# A minibinder interface on a DUF5655 domain

The binder covered a surface of strands and loops on a DUF5655 domain-containing protein from unclassified Chloroflexota. Tyrosines and a tryptophan lay there among many lysines and arginines, and the binder, a 65-residue miniprotein, met them mainly with its second and third helices.

Target sequence: MSVGLFNDKTNPPSEAQVLEAVGPKVHLWKQLLQVLRSQYRVIEDFKYLYGKRYGWALRFRVKSQLLVSLFPTQGGFVAQVNLGPEDIEQALALNPSDNIQKAIERANPYPEGRWLFISIETEEDLRDVQRLVEMRARSKRLV

Starting binder sequence: MSLFEKYMEELREVKRQIRNGELPKPAYMPKVFRIEDDMDKLSPEEREALEELMDEIAEDFFGNE

A model of the two together, with the target as the first chain:
């Protein structure tokens, strides 16, 4: 199974296909895009990431560094946020939603941190992901 | 040796090791983190080349399940 719905490198999705896939979570998707675009100097692209197990994602980069990637799924989307070990500790200390805590626990704990893949299901998840994105932005000096 | 050439060599070695079963998957991720931290120090062309190679490695690393 792949993280994103669109896992064929040769067949990038259109914007319409992305929004249709996101489906009932499109309001969370649009809210997150608005926050990212308003709070950071982002450059966006769609890119096939990490092979067929992951797929096409909308990347947001600041100063050429990845801030967050969004993988459309069937009926939603997954946010990828990479955090260093101190940020992981801080994220847990904020008592995030159960969904965020489980995503951190699922991620392999490397000395340099974790790649977090978070299915944004609720408004609370969205707010927590926004906090994680801000942690990364500050740690990478993107703000 | 440039930062770009250093990372290209490191990634090529990681790819070889993964295909040969020599390194556990966790060894790749620390290198990805370091490269992402240094992306702003590379030209657009250098970034694209590294991203292409990381995509190939990720297909080997994640796609063999």
């Amino acid at each position: 199974m792949s993280v994103g719905l669109f896992n064929d490198k040769t067949n990038p999705p259109s914007e319409a296909q992305v929004l249709e896939a996101v489906g009932p979570k499109v309001h969370l998707w649009k809210q997150l895009l608005q926050v990212l675009r308003s709070q950071y100097r982002v450059i966006e692209d769609f890119k096939y990431l990490y092979g067929k197990r992951y797929g096409w994602a909308l990347r947001f980069r600041v100063k050429s560094q990845l801030l967050v990637s969004l993988f459309p799924t069937q009926g939603g989307f997954v946010a990828q946020v990479n955090l260093g070990p101190e940020d992981i500790e801080q994220a847990l200390a904020l008592n995030p939603s159960d969904n965020i805590q489980k995503a951190i626990e699922r991620a392999n704990p490397y000395p340099e941190g974790r790649w977090l893949f978070i299915s944004i299901e609720t408004e609370e998840d969205l707010r927590d992901v926004q906090r994680l994105v801000e942690m990364r932005a500050r740690s990478k000096r993107l703000v | 040796m440039s930062l770009f050439e250093k990372y290209m060599e490191e990634l090529r070695e990681v790819k070889r090791q993964i295909r040969n079963g020599e390194l556990p998957k966790p060894a790749y991720m620390p290198k990805v983190f370091r490269i992402e931290d240094d992306m702003d120090k590379l030209s657009p062309e250098e970034r694209e080349a590294l991203e292409e190679l990381m995509d190939e490695i990720a297909e080997d690393f994640f796609g063999n399940e």

All structures and binding effects described here were computed, and experiments might show something different. Each variant carried two binder mutations and was compared with the running best, from which it was made.

## Helix 2 and the surface around target W115

The first variant combined M29K and E36Q. Binder M29 lay against target Y110 and W115, while E36 only grazed target Y50, Q65, L66 and N82. The pair was predicted to be deleterious, and the starting design was kept. The variant could not be placed reliably on the target, so neither mutation could be singled out.

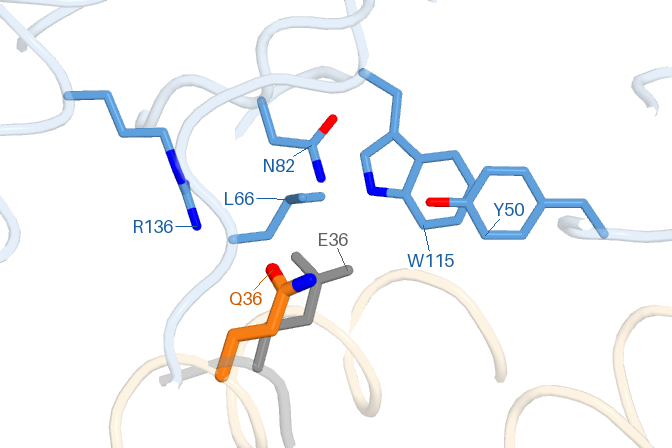
E36Q near target Y50, L66, N82 and R136, with the old side chain gray, the new one orange and target residues blue. Only one of the repeated predictions is pictured each time, with dashes for its possible hydrogen bonds; only those that persist from model to model count as bonds in the text.

P26K and D37R followed. Binder P26 brushed target Y110, and D37 made a salt bridge with target K140 and a backbone hydrogen bond to Q65. The modelled interface improved, and this variant became the running best. K26 remained marginal, and R37 only skimmed K140. Elsewhere, binder E36 gained a backbone hydrogen bond to K140 and M39 settled against Q65, while V32 left W115. Giving up a salt bridge would not normally help, so the benefit may have come from this rearrangement.

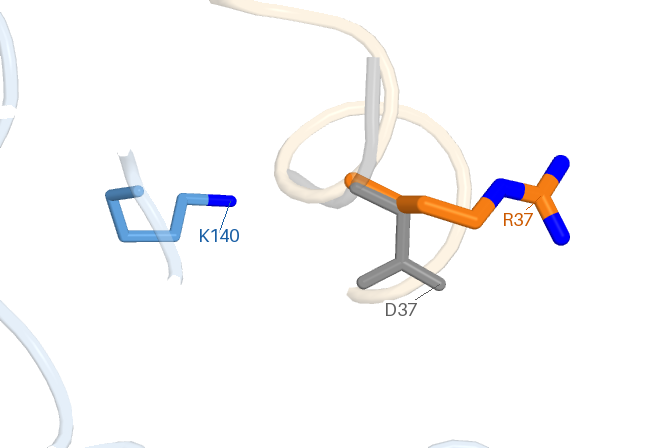
D37R beside target K140, with the old binder laid onto the new pose.

M29K was then paired with F33L. Binder M29 still rested on target Y110 and W115, and F33 covered Y110 and the stretch from E112 to W115. By the model, this variant was far more likely to bind, and both mutations were carried forward. K29 kept the aromatic contacts and added a backbone hydrogen bond to W115. L33 exchanged Y110 for N82, and binder Y28 and V32 came against W115. The smaller leucine may have let the helix sit closer, with lysine's long hydrocarbon stem standing in for methionine, although neither effect was isolated.

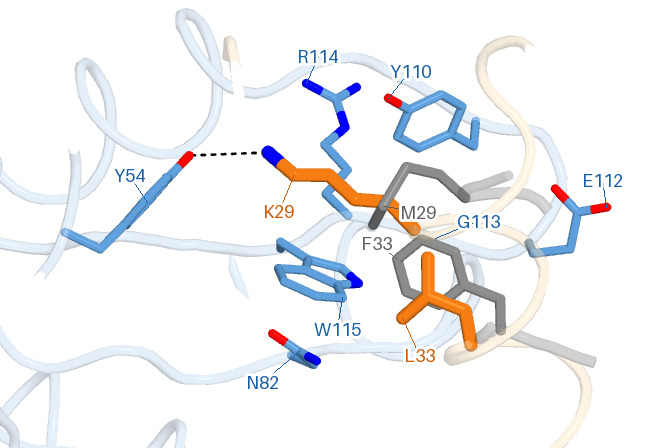
F33L and M29K among target N82, Y110, E112, G113, R114 and W115.

Y28N and M39Q made two binder positions more polar, the first lying on target W115 and the second on Q65. The modelled interface deteriorated sharply. Q39 still reached Q65, but N28 held no lasting contact, and the salt bridge from binder D40 to target R141 was among the other losses. Asparagine was probably too short and polar to replace a ring against tryptophan.

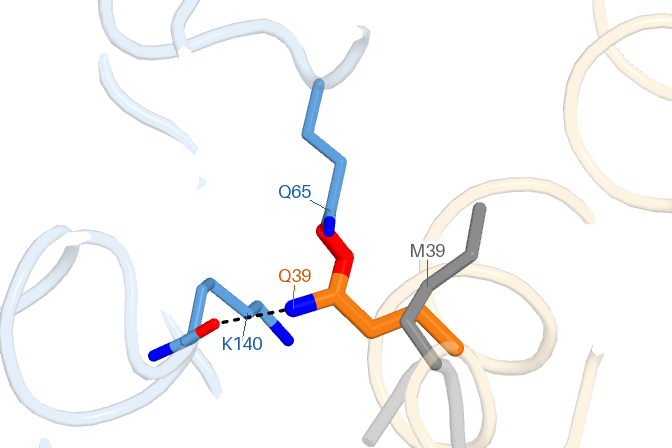
M39Q beside target Q65 and K140.

## Helix 3 and the binder's tail

The next variant carried E51Q and A58E. Binder E51 lay against target S64 and Q65, and A58 touched target Y50, with a hydrogen bond joining their backbones. These mutations were predicted to be strongly deleterious, leaving no dependable bound arrangement. Removing an acid near a basic surface, or crowding Y50 with a larger side chain, could each have been responsible.

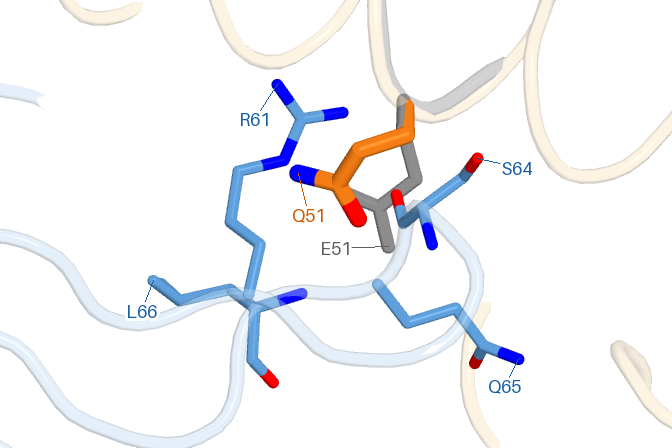
E51Q near target R61, S64, Q65 and L66, with the variant laid onto the earlier design's pose.

N64K and E65Q altered the binder's tail, where N64 grazed target R53 and E65 grazed R53 and Y54. The pair was predicted to be neutral and was not retained. Neither new residue held a steady contact, suggesting that the tail contributed little.

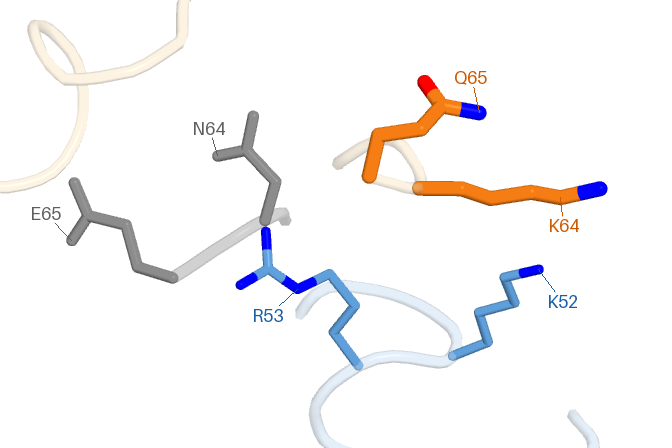
E65Q and N64K near target K52 and R53, with the old binder laid onto the new pose.

## Both helices and the charged surroundings

L33R was combined with E51D. Binder L33 nestled against target N82 and E112 through W115, while E51 adjoined S64 and Q65. The variant was much less likely to bind, by the model, and its position on the target was unresolved. Arginine would put bulk and charge into a snug site beside target R114. Aspartate preserved the charge at position 51 but shortened its reach, which may also have mattered.

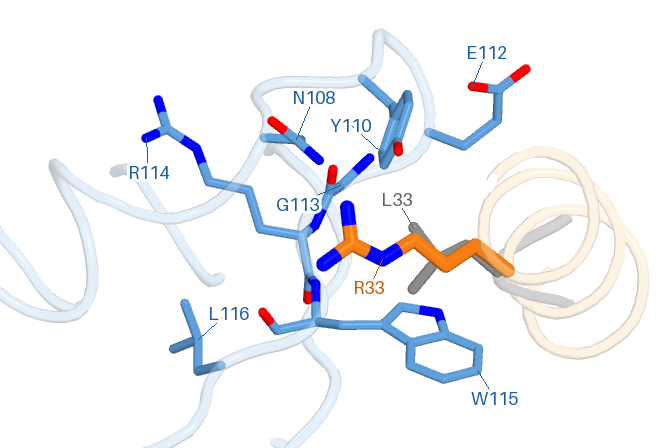
L33R among target Y110, E112, G113, R114 and W115, with the variant laid onto the earlier design's pose.

E51P and D60S removed two acids from helix 3, the one beside target S64 and Q65 and another that formed a salt bridge with target K9. The modelled interface deteriorated severely, and no convincing complex emerged. Beyond the loss of charge, proline lacks the backbone amide hydrogen that a helix uses and may have distorted it.

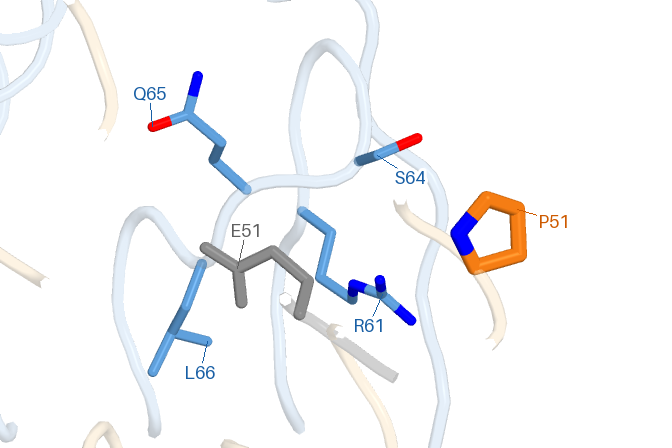
E51P near target R61, S64, Q65 and L66, with the variant laid onto the earlier design's pose.

In the running best, binder E36 formed a salt bridge with target R136, and binder E59 formed one with target K47 as well as a backbone hydrogen bond to K9. Mutating them together, as E36Q and E59M, was predicted to be highly deleterious. No trustworthy placement was found, plausibly because each helix had lost a charged anchor.

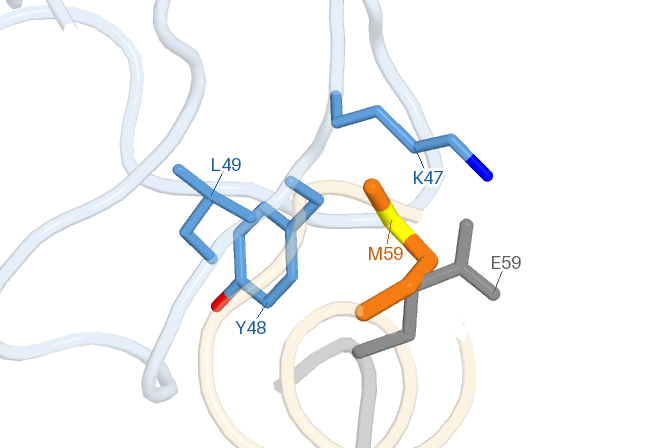
E59M beside target K47, Y48 and L49, with the variant laid onto the earlier design's pose.

R47W and E48K replaced binder residues that only brushed target Q65 and S64, respectively. By the model, the variant was less likely to bind. W47 lay on Q65 and hydrogen-bonded to it, and binder E51 gained salt bridges with target R59 and R61. However, K48 found no steady partner, binder R34 lost target E112, and A58 lost its backbone bond to Y50. These losses, or the added lysine near a basic patch, may have outweighed the gains.

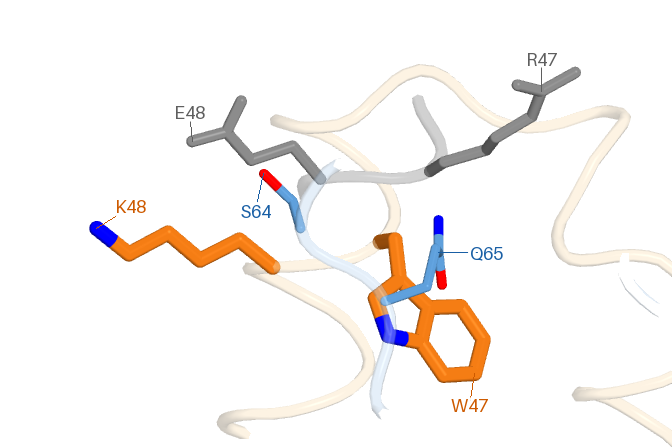
R47W and E48K beside target S64 and Q65.

E36Q was next paired with E59D, again changing the binder's partners for target R136 and K47. The modelled interface deteriorated greatly, with no reliable pose. Keeping an acid at position 59 was therefore not enough in this combination. Aspartate may have been too short, or E36Q, shared with the E59M variant, may have accounted for both results.

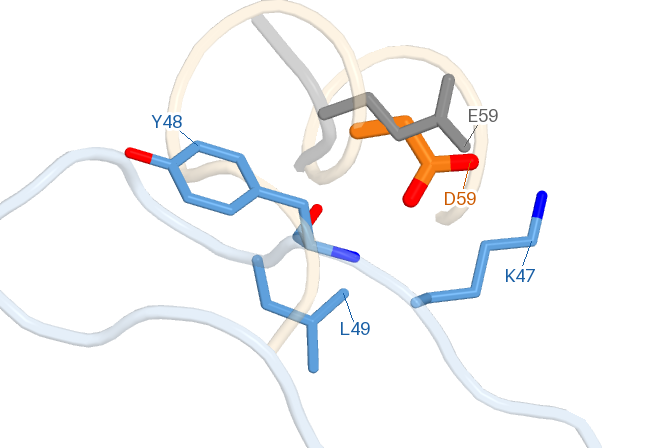
E59D beside target K47, Y48 and L49, with the variant laid onto the earlier design's pose.

E51R and F61L changed the binder glutamate next to target S64 and Q65 and a phenylalanine resting on target Y50. They were predicted to be strongly deleterious, and the binding arrangement became uncertain. Arginine could have been repelled by target R59 and R61, while leucine gave up a ring contact. Glutamine, aspartate, proline and arginine had now all fared poorly at position 51. This suggested that both the charge and length of glutamate mattered, though each had come with a second mutation.

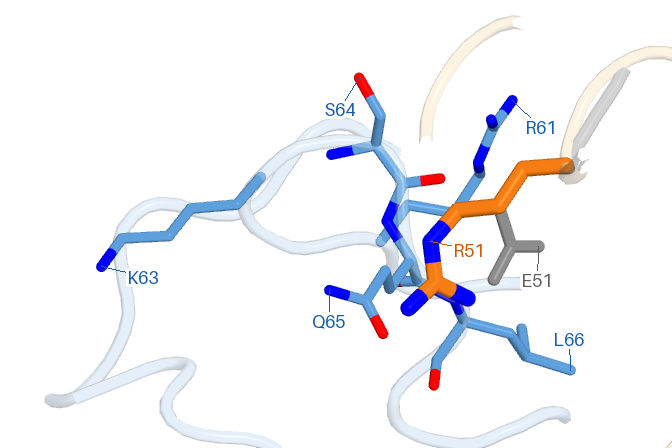
E51R near target R61, K63, S64, Q65 and L66, with the variant laid onto the earlier design's pose.

V32M and E36P lay a turn apart in helix 2, where V32 touched target W115 and E36 paired with R136. The model made this variant far less likely to bind and could not settle on a complex. Proline removed the acid and probably strained the helix, and methionine may have been too large for the space beside W115.

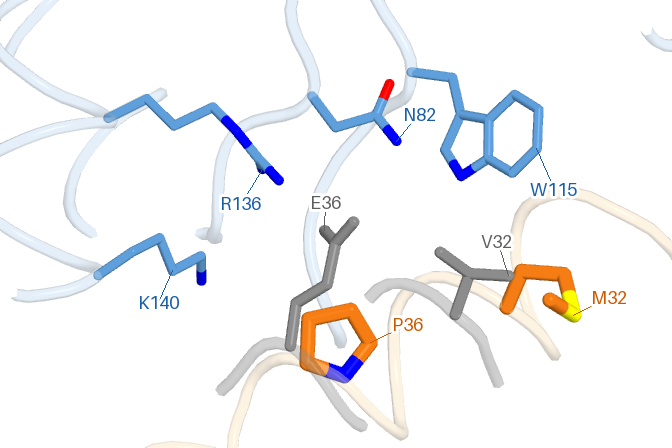
E36P and V32M near target N82, W115, R136 and K140, with the variant laid onto the earlier design's pose.

## The aromatic contacts and their polar neighbors

Y28F and A58G each trimmed a binder side chain. Y28 lay on target W115, and A58 had both a close contact and a backbone hydrogen bond with Y50. The pair was predicted to be beneficial and gave a new running best. F28 stayed on W115, suggesting that the hydroxyl was dispensable, while G58 only grazed Y50. Binder R47 regained contact with target S64 and a hydrogen bond to the K63 backbone, and E51 recovered a salt bridge with R59. Losing the methyl group may have let helix 3 shift, but the two mutations were not separated.

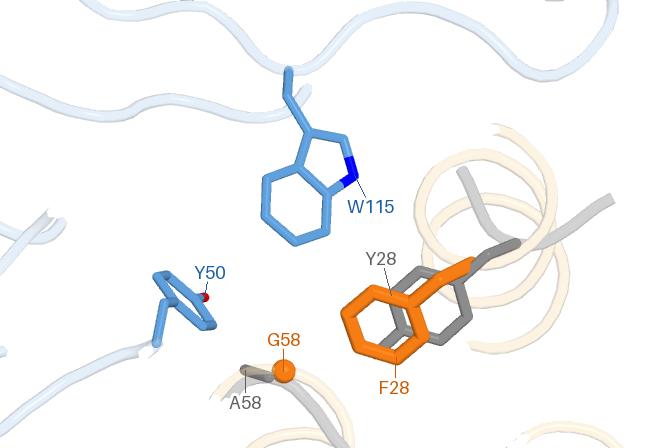
A58G and Y28F beside target Y50 and W115, with the old binder laid onto the new pose.

K29M and R47G came next. Binder K29 contacted target Y110 and W115, with a backbone hydrogen bond to the latter, and R47 engaged target K63, S64 and Q65. The modelled interface deteriorated markedly. M29 reproduced the lysine's contacts, whereas G47 made none that persisted, and the links from binder E51 to target R59 and from F62 to W115 disappeared. This pointed to R47G as the likelier cause, perhaps through lost contacts and a more flexible helix.

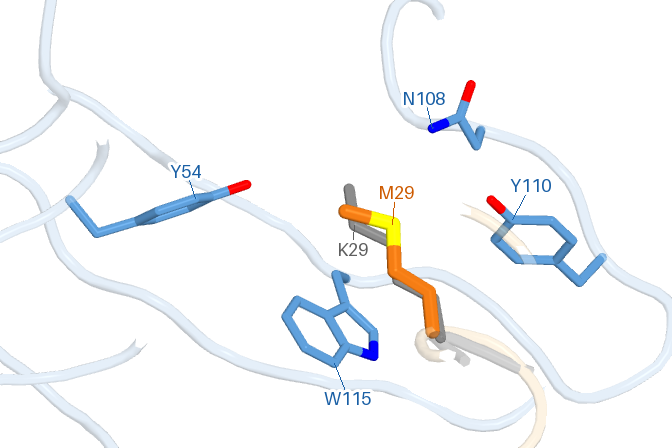
K29M among target Y54, N108, Y110 and W115.

E36Q was also combined with E65D. Binder E36 still paired with target R136, while the terminal E65 had no steady partner. The variant was predicted to be deleterious and was set aside. Q36 hydrogen-bonded to target N82 and made a backbone hydrogen bond to K140, and D65 gained a salt bridge with K52. These apparently did not compensate for losing the R136 salt bridge, consistent with the poorer showing of every variant that replaced E36.

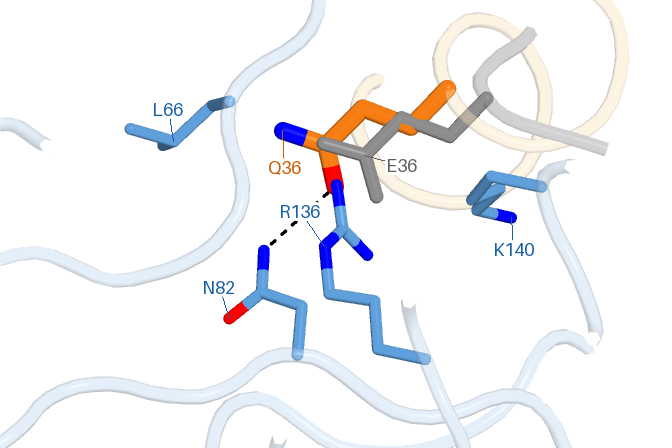
E36Q among target L66, N82, R136 and K140.

## The final interface

The best design overall carried P26K, Y28F, M29K, F33L, D37R and A58G. Its interface was predicted with confidence, and by the model it was far more likely to bind than the starting design.

Final binder sequence: MSLFEKYMEELREVKRQIRNGELPKKAFKPKVLRIERDMDKLSPEEREALEELMDEIGEDFFGNE

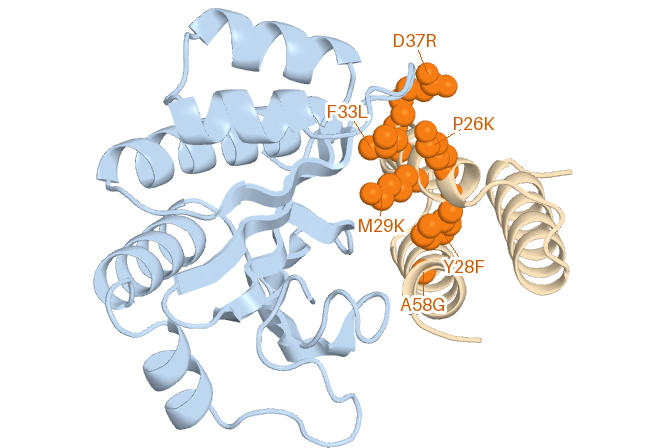
The whole final complex, with the target pale blue, the binder pale orange and the side chains that differ from the start as orange spheres.

The predictions favored a largely nonpolar cluster around target W115 and Y110: a ring at binder position 28, a long side chain at 29, a compact valine at 32 and leucine at 33, with P30 and F62 alongside. Around it they favored acids facing the target's basic residues. Binder E36 met R136, D40 met R141, E48 met R61, E51 met R59 and R61, D55 met K47 and R59, and E59 met K9. Binder arginines suited position 34, opposite target E112, and position 47, along K63 to Q65. Position 58, beside target Y50, did best when small, and the tail appeared to matter little.

Since mutations always came in pairs, the lessons for single positions remain inferences. The predictions argued against replacing the glutamates at 36, 51 and 59, even with aspartate at the latter two. They also disfavored a short polar residue at 28, arginine at 33, glycine at 47 and new prolines within either binding helix.